# Editing a minibinder against a streptococcal MmcQ/YjbR protein

The target is an MmcQ/YjbR family DNA-binding protein from Streptococcus.

Target sequence: MKAQDKIEFCKEVGQSLPGAKVYFRDGWDCFYFDLEGKYFAMMGVDEDAYITLKNNPDKNEELRQVYSDVIRPGYYTSKKHWNSIDLHAEEITSNMLEQLIKESYNLVFATLTKKGIVCLKQMKL

Starting binder: QSLAEQIQELIKKLNDSEREQVRDMAEPLFRQKEDPNSEFDEESIEELREHVRRKLGNSIPLQILLLIIEMLFVN

All structures and binding effects here are computed predictions, and none has been tested experimentally.

## Step 1: Positions 25, 28, 40 and 43

The binder received M25->W, P28->V, F40->N and E43->R. On the target, M25 had touched G27 and W28, P28 had nestled among R25, W28, Y32 and Y39, F40 had met Y76 and T77, and E43 had met K79.

The variant ranked far below the starting baseline, with no reliable pose. Reshaping so much nonpolar surface may have spoiled the fit.

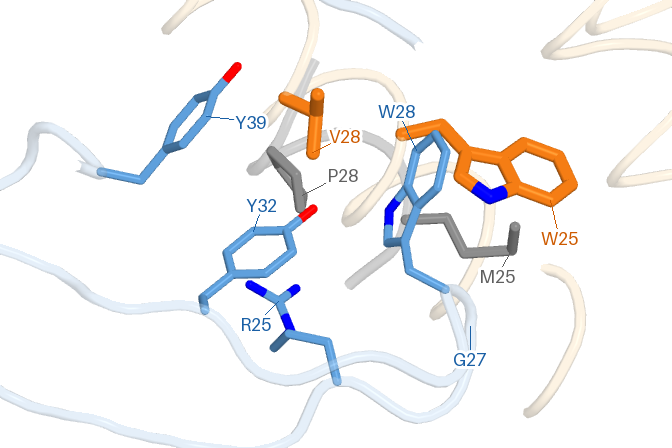
P28->V and M25->W near target R25, G27, W28, Y32 and Y39, with old side chains gray, new ones orange and target residues blue. The close-ups each come from a single predicted structure, whose polar contacts are dashed; the text goes by what most predictions agree on, which may be fewer bonds.

## Step 2: Positions 25 and 47

M25->L came with E47->S. In helix 3, E47 had hydrogen-bonded to the backbone of target Y76 and formed a salt bridge with target K79.

Predicted affinity decreased. L25 kept methionine's contacts and added packing against target W28, but S47 lost the hydrogen bond and salt bridge. A short, uncharged serine probably cannot replace glutamate here.

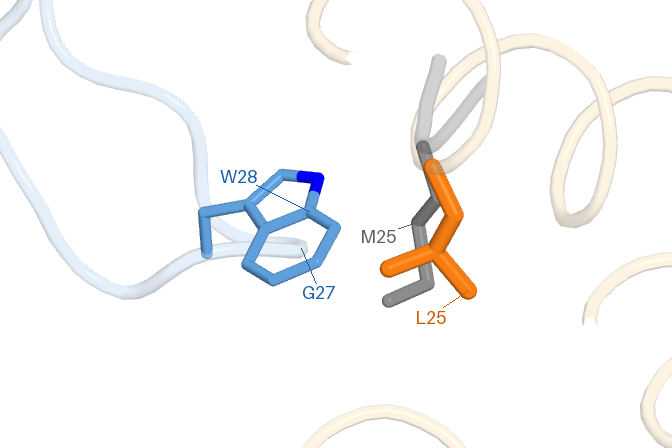
M25->L beside target G27 and W28.

## Step 3: Positions 25 and 28

M25->V and P28->L changed the helix 2 residues lying against target W28.

The pair scored far below the baseline and could not be docked confidently. As in step 1, compact proline had given way to a branched side chain that may fit poorly among the target's aromatics, though position 25 changed both times too.

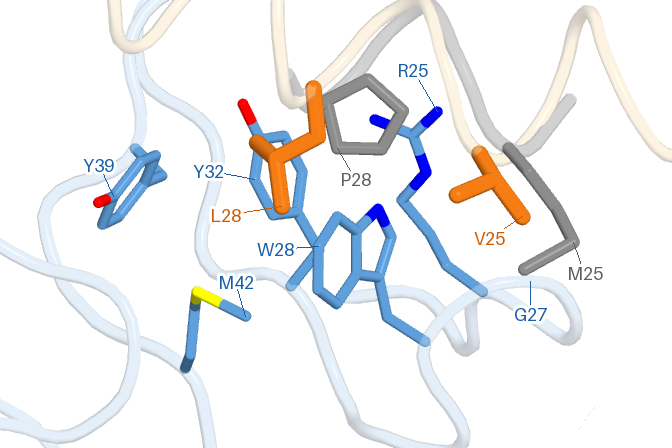
P28->L and M25->V near target R25, G27, W28, Y32, Y39 and M42.

## Step 4: Positions 25 and 27

M25->L returned with E27->K, replacing the binder's salt bridge partner for target R25.

Binding was predicted to be much weaker, and the pose was uncertain. Leucine had docked in step 2, so repulsion between the new lysine and that arginine is the likelier cause.

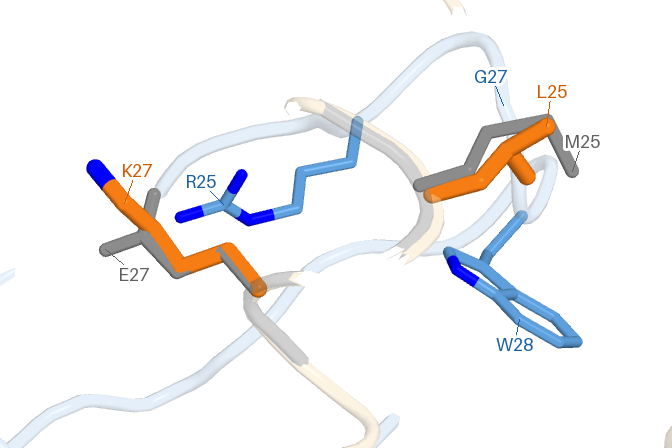
M25->L and E27->K overlaid on the baseline's pose, near target R25, G27 and W28.

## Step 5: Positions 31, 47, 51 and 55

The edits were R31->N, E47->A, H51->G and K55->R. R31 had paired with target D34, E47 with target K79 and K55 with target D29, while H51 had touched target G27 and W28.

This design ranked far lower, without a dependable pose. Trimming several polar side chains probably removed too much, and glycine can also loosen a helix.

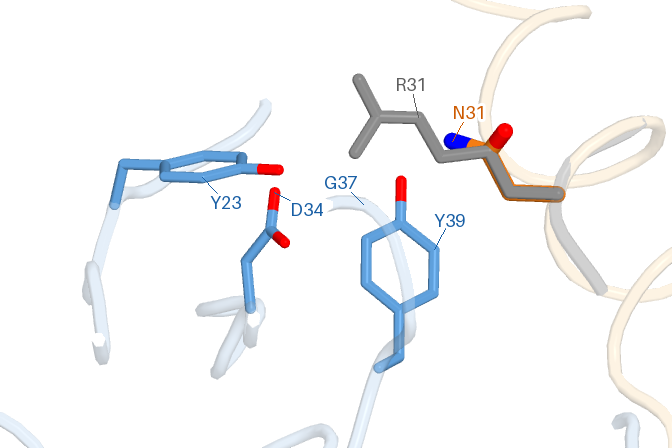
R31->N overlaid on the baseline's pose, near target Y23, D34, G37 and Y39.

## Step 6: Positions 24 and 29

D24->P and L29->I both fell in helix 2. D24 had formed a salt bridge with target R25, and L29 had rested on target W28.

Predicted affinity dropped sharply, and no convincing complex emerged. Proline removes the charge and lacks a backbone NH, so it may have disturbed both pairing and helix.

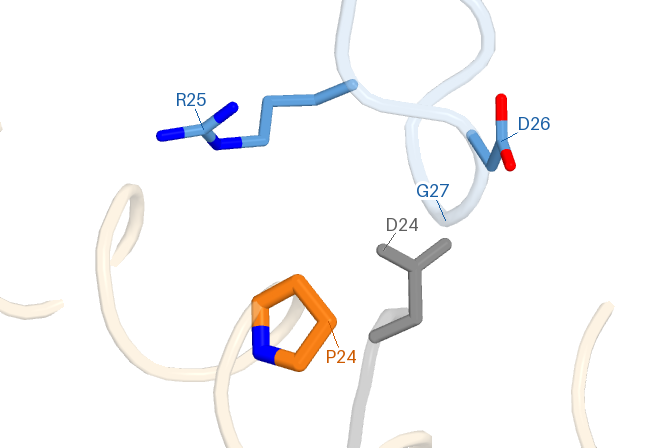
D24->P beside target R25, D26 and G27.

## Step 7: Positions 31 and 39

R31->E was combined with E39->I. Besides pairing with target D34, R31 had packed against target G37 and Y39, close to the like-charged R25. Binder E39 had only grazed target S78.

The result scored far below the baseline, with its placement unresolved. Glutamate facing target D34 plausibly cost more than any relief near R25.

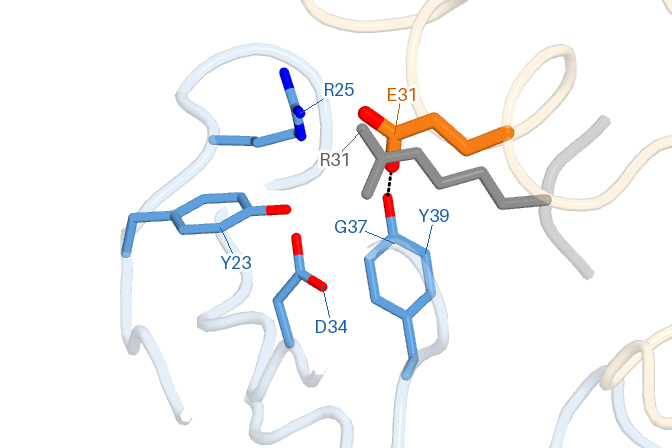
R31->E among target Y23, R25, D34, G37 and Y39.

## Step 8: Positions 37, 40, 47 and 48

This step made N37->K, F40->T, E47->Y and L48->I. N37 had hydrogen-bonded to target K54, and the other three had all touched target Y76.

It was predicted to bind far more weakly and had no trustworthy pose. A lysine facing target K54 and the loss of the acid beside target K79 are both suspects.

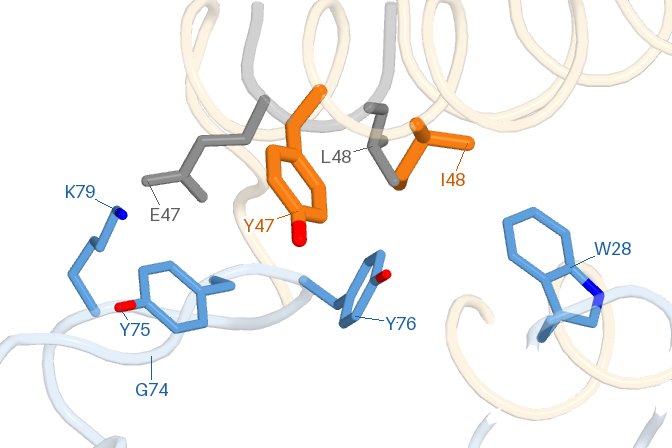
E47->Y and L48->I near target W28, G74, Y75, Y76 and K79.

## Step 9: Positions 40, 41, 43 and 47

F40->V, D41->E, E43->K and E47->G altered the binder's surface facing target Y76, T77 and K79.

The variant ranked far lower and found no clear binding mode. Less nonpolar bulk and a more positive charge near target K79 may both have hurt.

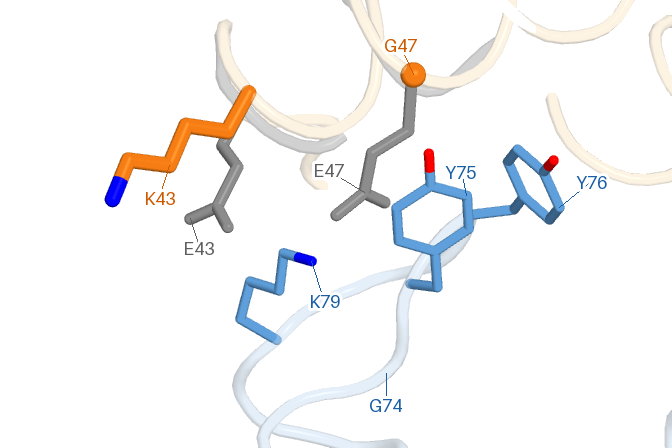
E47->G and E43->K near target G74, Y75, Y76 and K79.

## Step 10: Positions 37 and 50

N37->D changed the loop residue touching target K54 and H81. It came with E50->T, at a position without steady target contact.

Predicted affinity increased, and this became the baseline. D37 kept the packing and turned the hydrogen bond to target K54 into a salt bridge. Adding charge without changing shape is the likely benefit, although T50 was not tested separately.

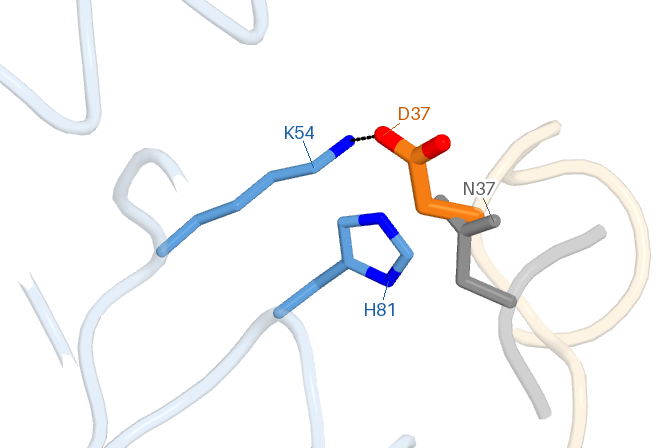
N37->D beside target K54 and H81.

## Step 11: Positions 30 and 39

Next came F30->M and E39->D. F30 had no lasting target contact, and E39 had skimmed target S78.

The design scored above the baseline, so both edits were carried forward. D39 hydrogen-bonded to target S78, perhaps because the shorter acid sits at a better distance. Binder R31 also gained a hydrogen bond to target Y23, while E27 lost its salt bridge with target R25.

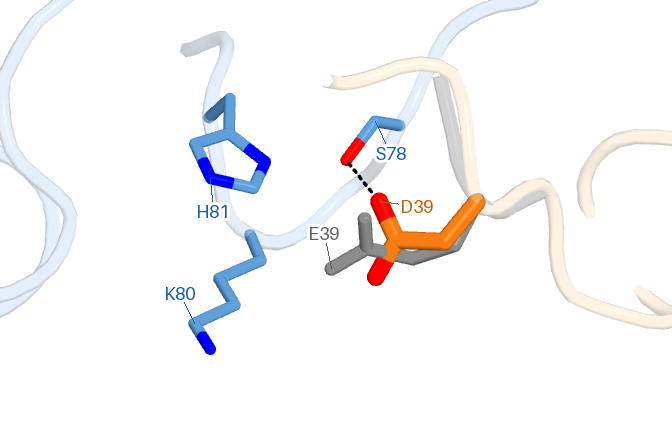
E39->D near target S78, K80 and H81.

## Step 12: Positions 29 and 55

L29->Q replaced a contact with target W28. K55->R replaced a lysine that had reached target D26, G27 and D29.

This pair ranked lower. Q29 still touched the tryptophan, and R55 kept the hydrogen bond to the backbone of target D26, but the G27 packing and D29 salt bridge disappeared. Arginine's broader tip may fit that loop less well, and glutamine offers less nonpolar surface.

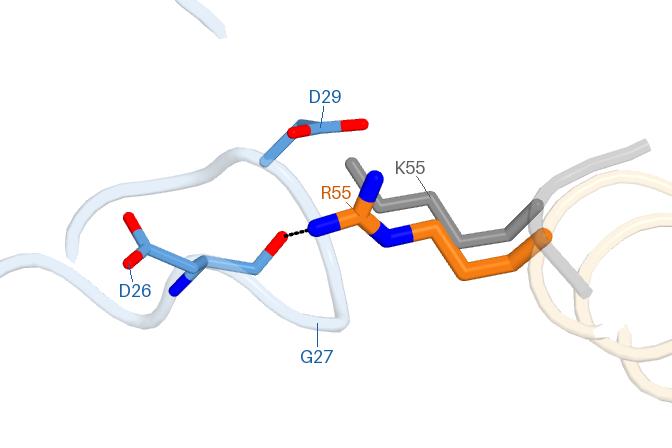
K55->R beside target D26, G27 and D29.

## Step 13: Positions 34, 37, 41 and 43

The edits were E34->Q, D37->E, D41->N and E43->Y. E34 had brushed target K38, D37 had paired with target K54, and D41 and E43 had lain by target K79.

Binding was predicted to weaken. E37 kept the salt bridge but stopped packing against target K54, while Q34 reached target G116 and Y43 still met K79. Removing three acids near target lysines may explain the decline.

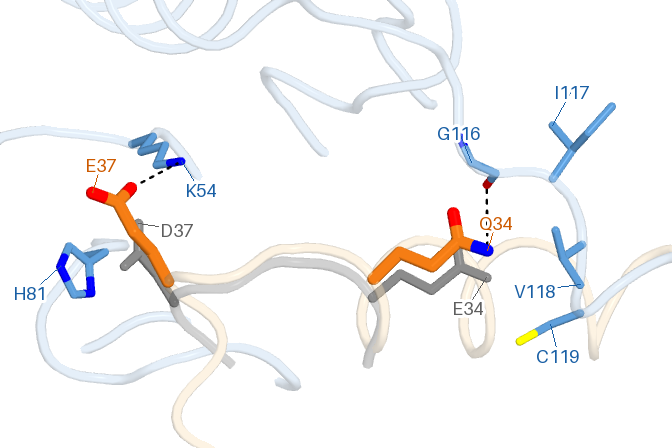
D37->E and E34->Q with target K54, H81 and G116 through C119.

## Step 14: Positions 24, 27, 35 and 39

This step combined D24->E, E27->H, D35->N and D39->A. D24 and E27 had faced target R25, D35 had paired with target K54, and D39 had bonded to target S78.

It scored far below the baseline. E24 kept its salt bridge but lost its hydrogen bonds to the target backbone. H27 hydrogen-bonded to target R25, N35 traded its salt bridge for a hydrogen bond, and A39 could not bond to target S78. These losses probably added up.

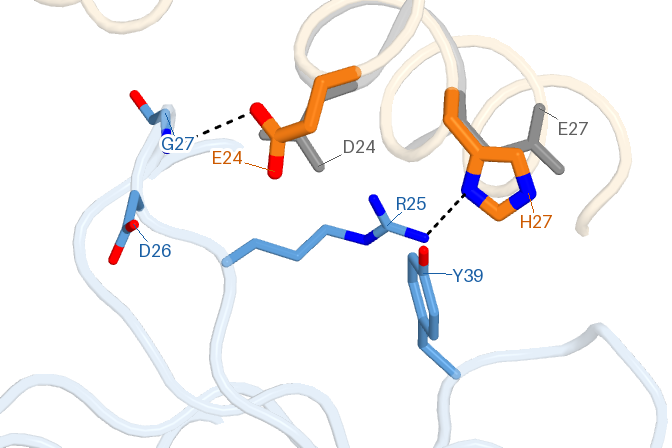
D24->E and E27->H near target R25, D26, G27 and Y39.

## Step 15: Positions 18, 25, 34 and 48

E18->Q and E34->A changed residues with little or no target contact. M25->I and L48->I changed residues at target G27 and W28, and at W28 and Y76, respectively.

The variant was predicted to bind more tightly and became the baseline. I25 added packing against target W28, and I48 kept leucine's partners, although hydrogen bonds from binder D24, R31 and Q32 vanished. Isoleucine may fit the tryptophan better, but leucine had added the same contact in step 2, so contacts alone do not explain the gain.

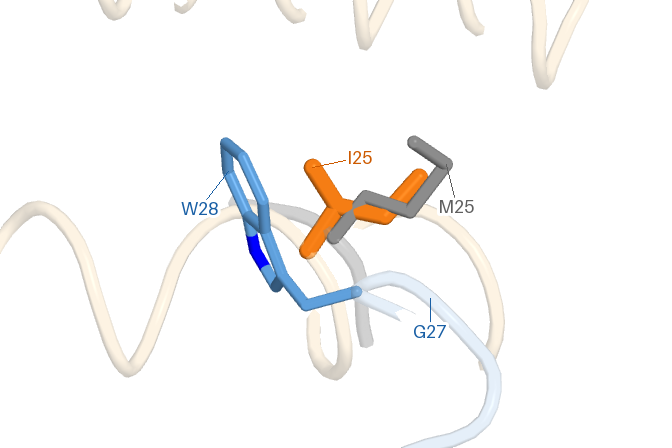
M25->I beside target G27 and W28.

## Step 16: Positions 25, 29, 44 and 51

The binder received I25->S, L29->F, S44->K and H51->Q. I25, L29 and H51 had surrounded target W28, and S44 had bonded to the backbone of target T77.

Predicted affinity fell steeply, leaving no credible pose. The tryptophan's surroundings were probably disrupted, and the new lysine may have repelled target K79.

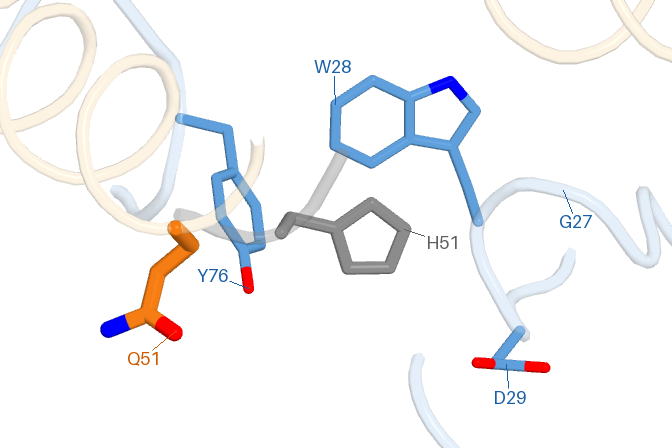
H51->Q overlaid on the baseline's pose, near target G27, W28, D29 and Y76.

## Step 17: Positions 11 and 40

I11->V changed a helix 1 residue without steady target contact, while F40->M replaced the ring against target Y76 and T77.

The design ranked about level with the baseline, which was retained. M40 kept the same partners, and V11 grazed target L125. Position 40 may need nonpolar bulk more than an aromatic ring.

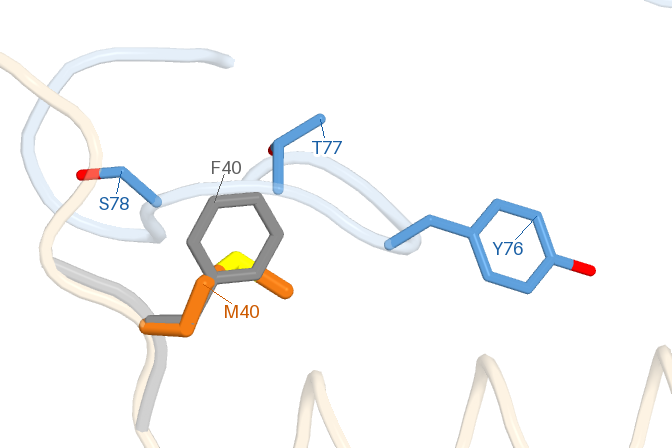
F40->M near target Y76, T77 and S78.

## Step 18: Positions 48 and 68

I48->L restored the original residue against target W28 and Y76. I68->V shortened a helix 4 residue with no steady target contact.

The variant scored below the baseline. L48 kept both partners and binder V52 gained contact with target W28, but H51 lost its packing against target Y76. Together with step 15, this hints that isoleucine suits position 48, though V68 could have weakened the fold.

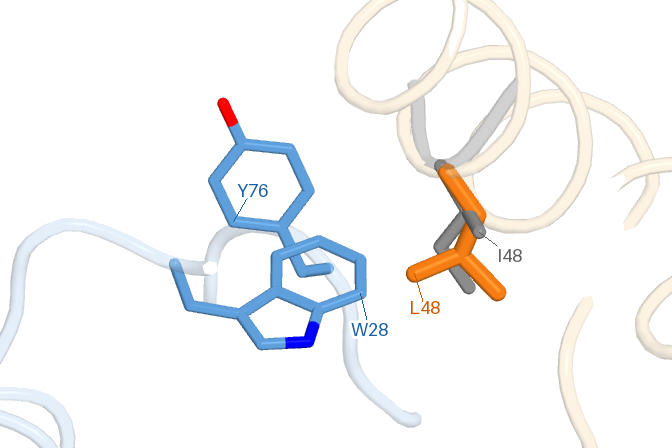
I48->L beside target W28 and Y76.

## What this target wants

The best design came from step 15 and ranked far above the start, with a confidently modeled interface. It carried E18->Q, M25->I, F30->M, E34->A, N37->D, E39->D, L48->I and E50->T.

Final binder: QSLAEQIQELIKKLNDSQREQVRDIAEPLMRQKADPDSDFDEESIEEIRTHVRRKLGNSIPLQILLLIIEMLFVN

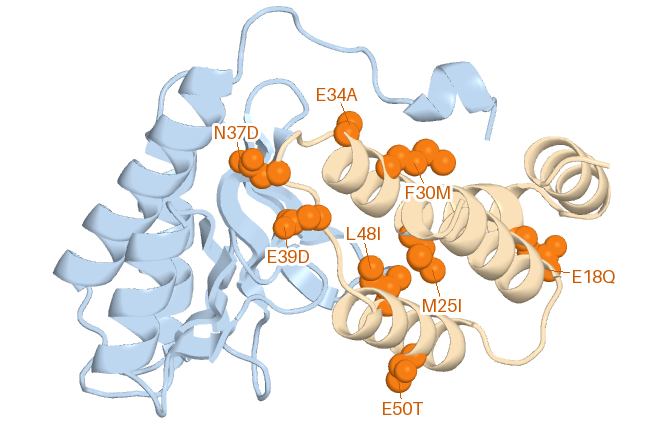
The final complex, with the target pale blue, the binder pale orange and side chains differing from the start as orange spheres.

The predictions favor close packing around target W28 and Y76, supplied by binder I25, P28, L29, I48 and H51, with phenylalanine or methionine at position 40.

Around that center, they favor matched charges. Binder D24 and E27 face target R25, D35 and D37 face K54, and E47 faces K79. In the other direction, binder R31 and K55 meet target D34 and D29. Short polar side chains at binder positions 39 and 44 hydrogen-bond to target S78 and the T77 backbone.

They disfavor reversing those charges, removing E47, replacing P28, shrinking position 40 or putting proline at 24. Because edits always came in groups, each of these preferences remains an inference.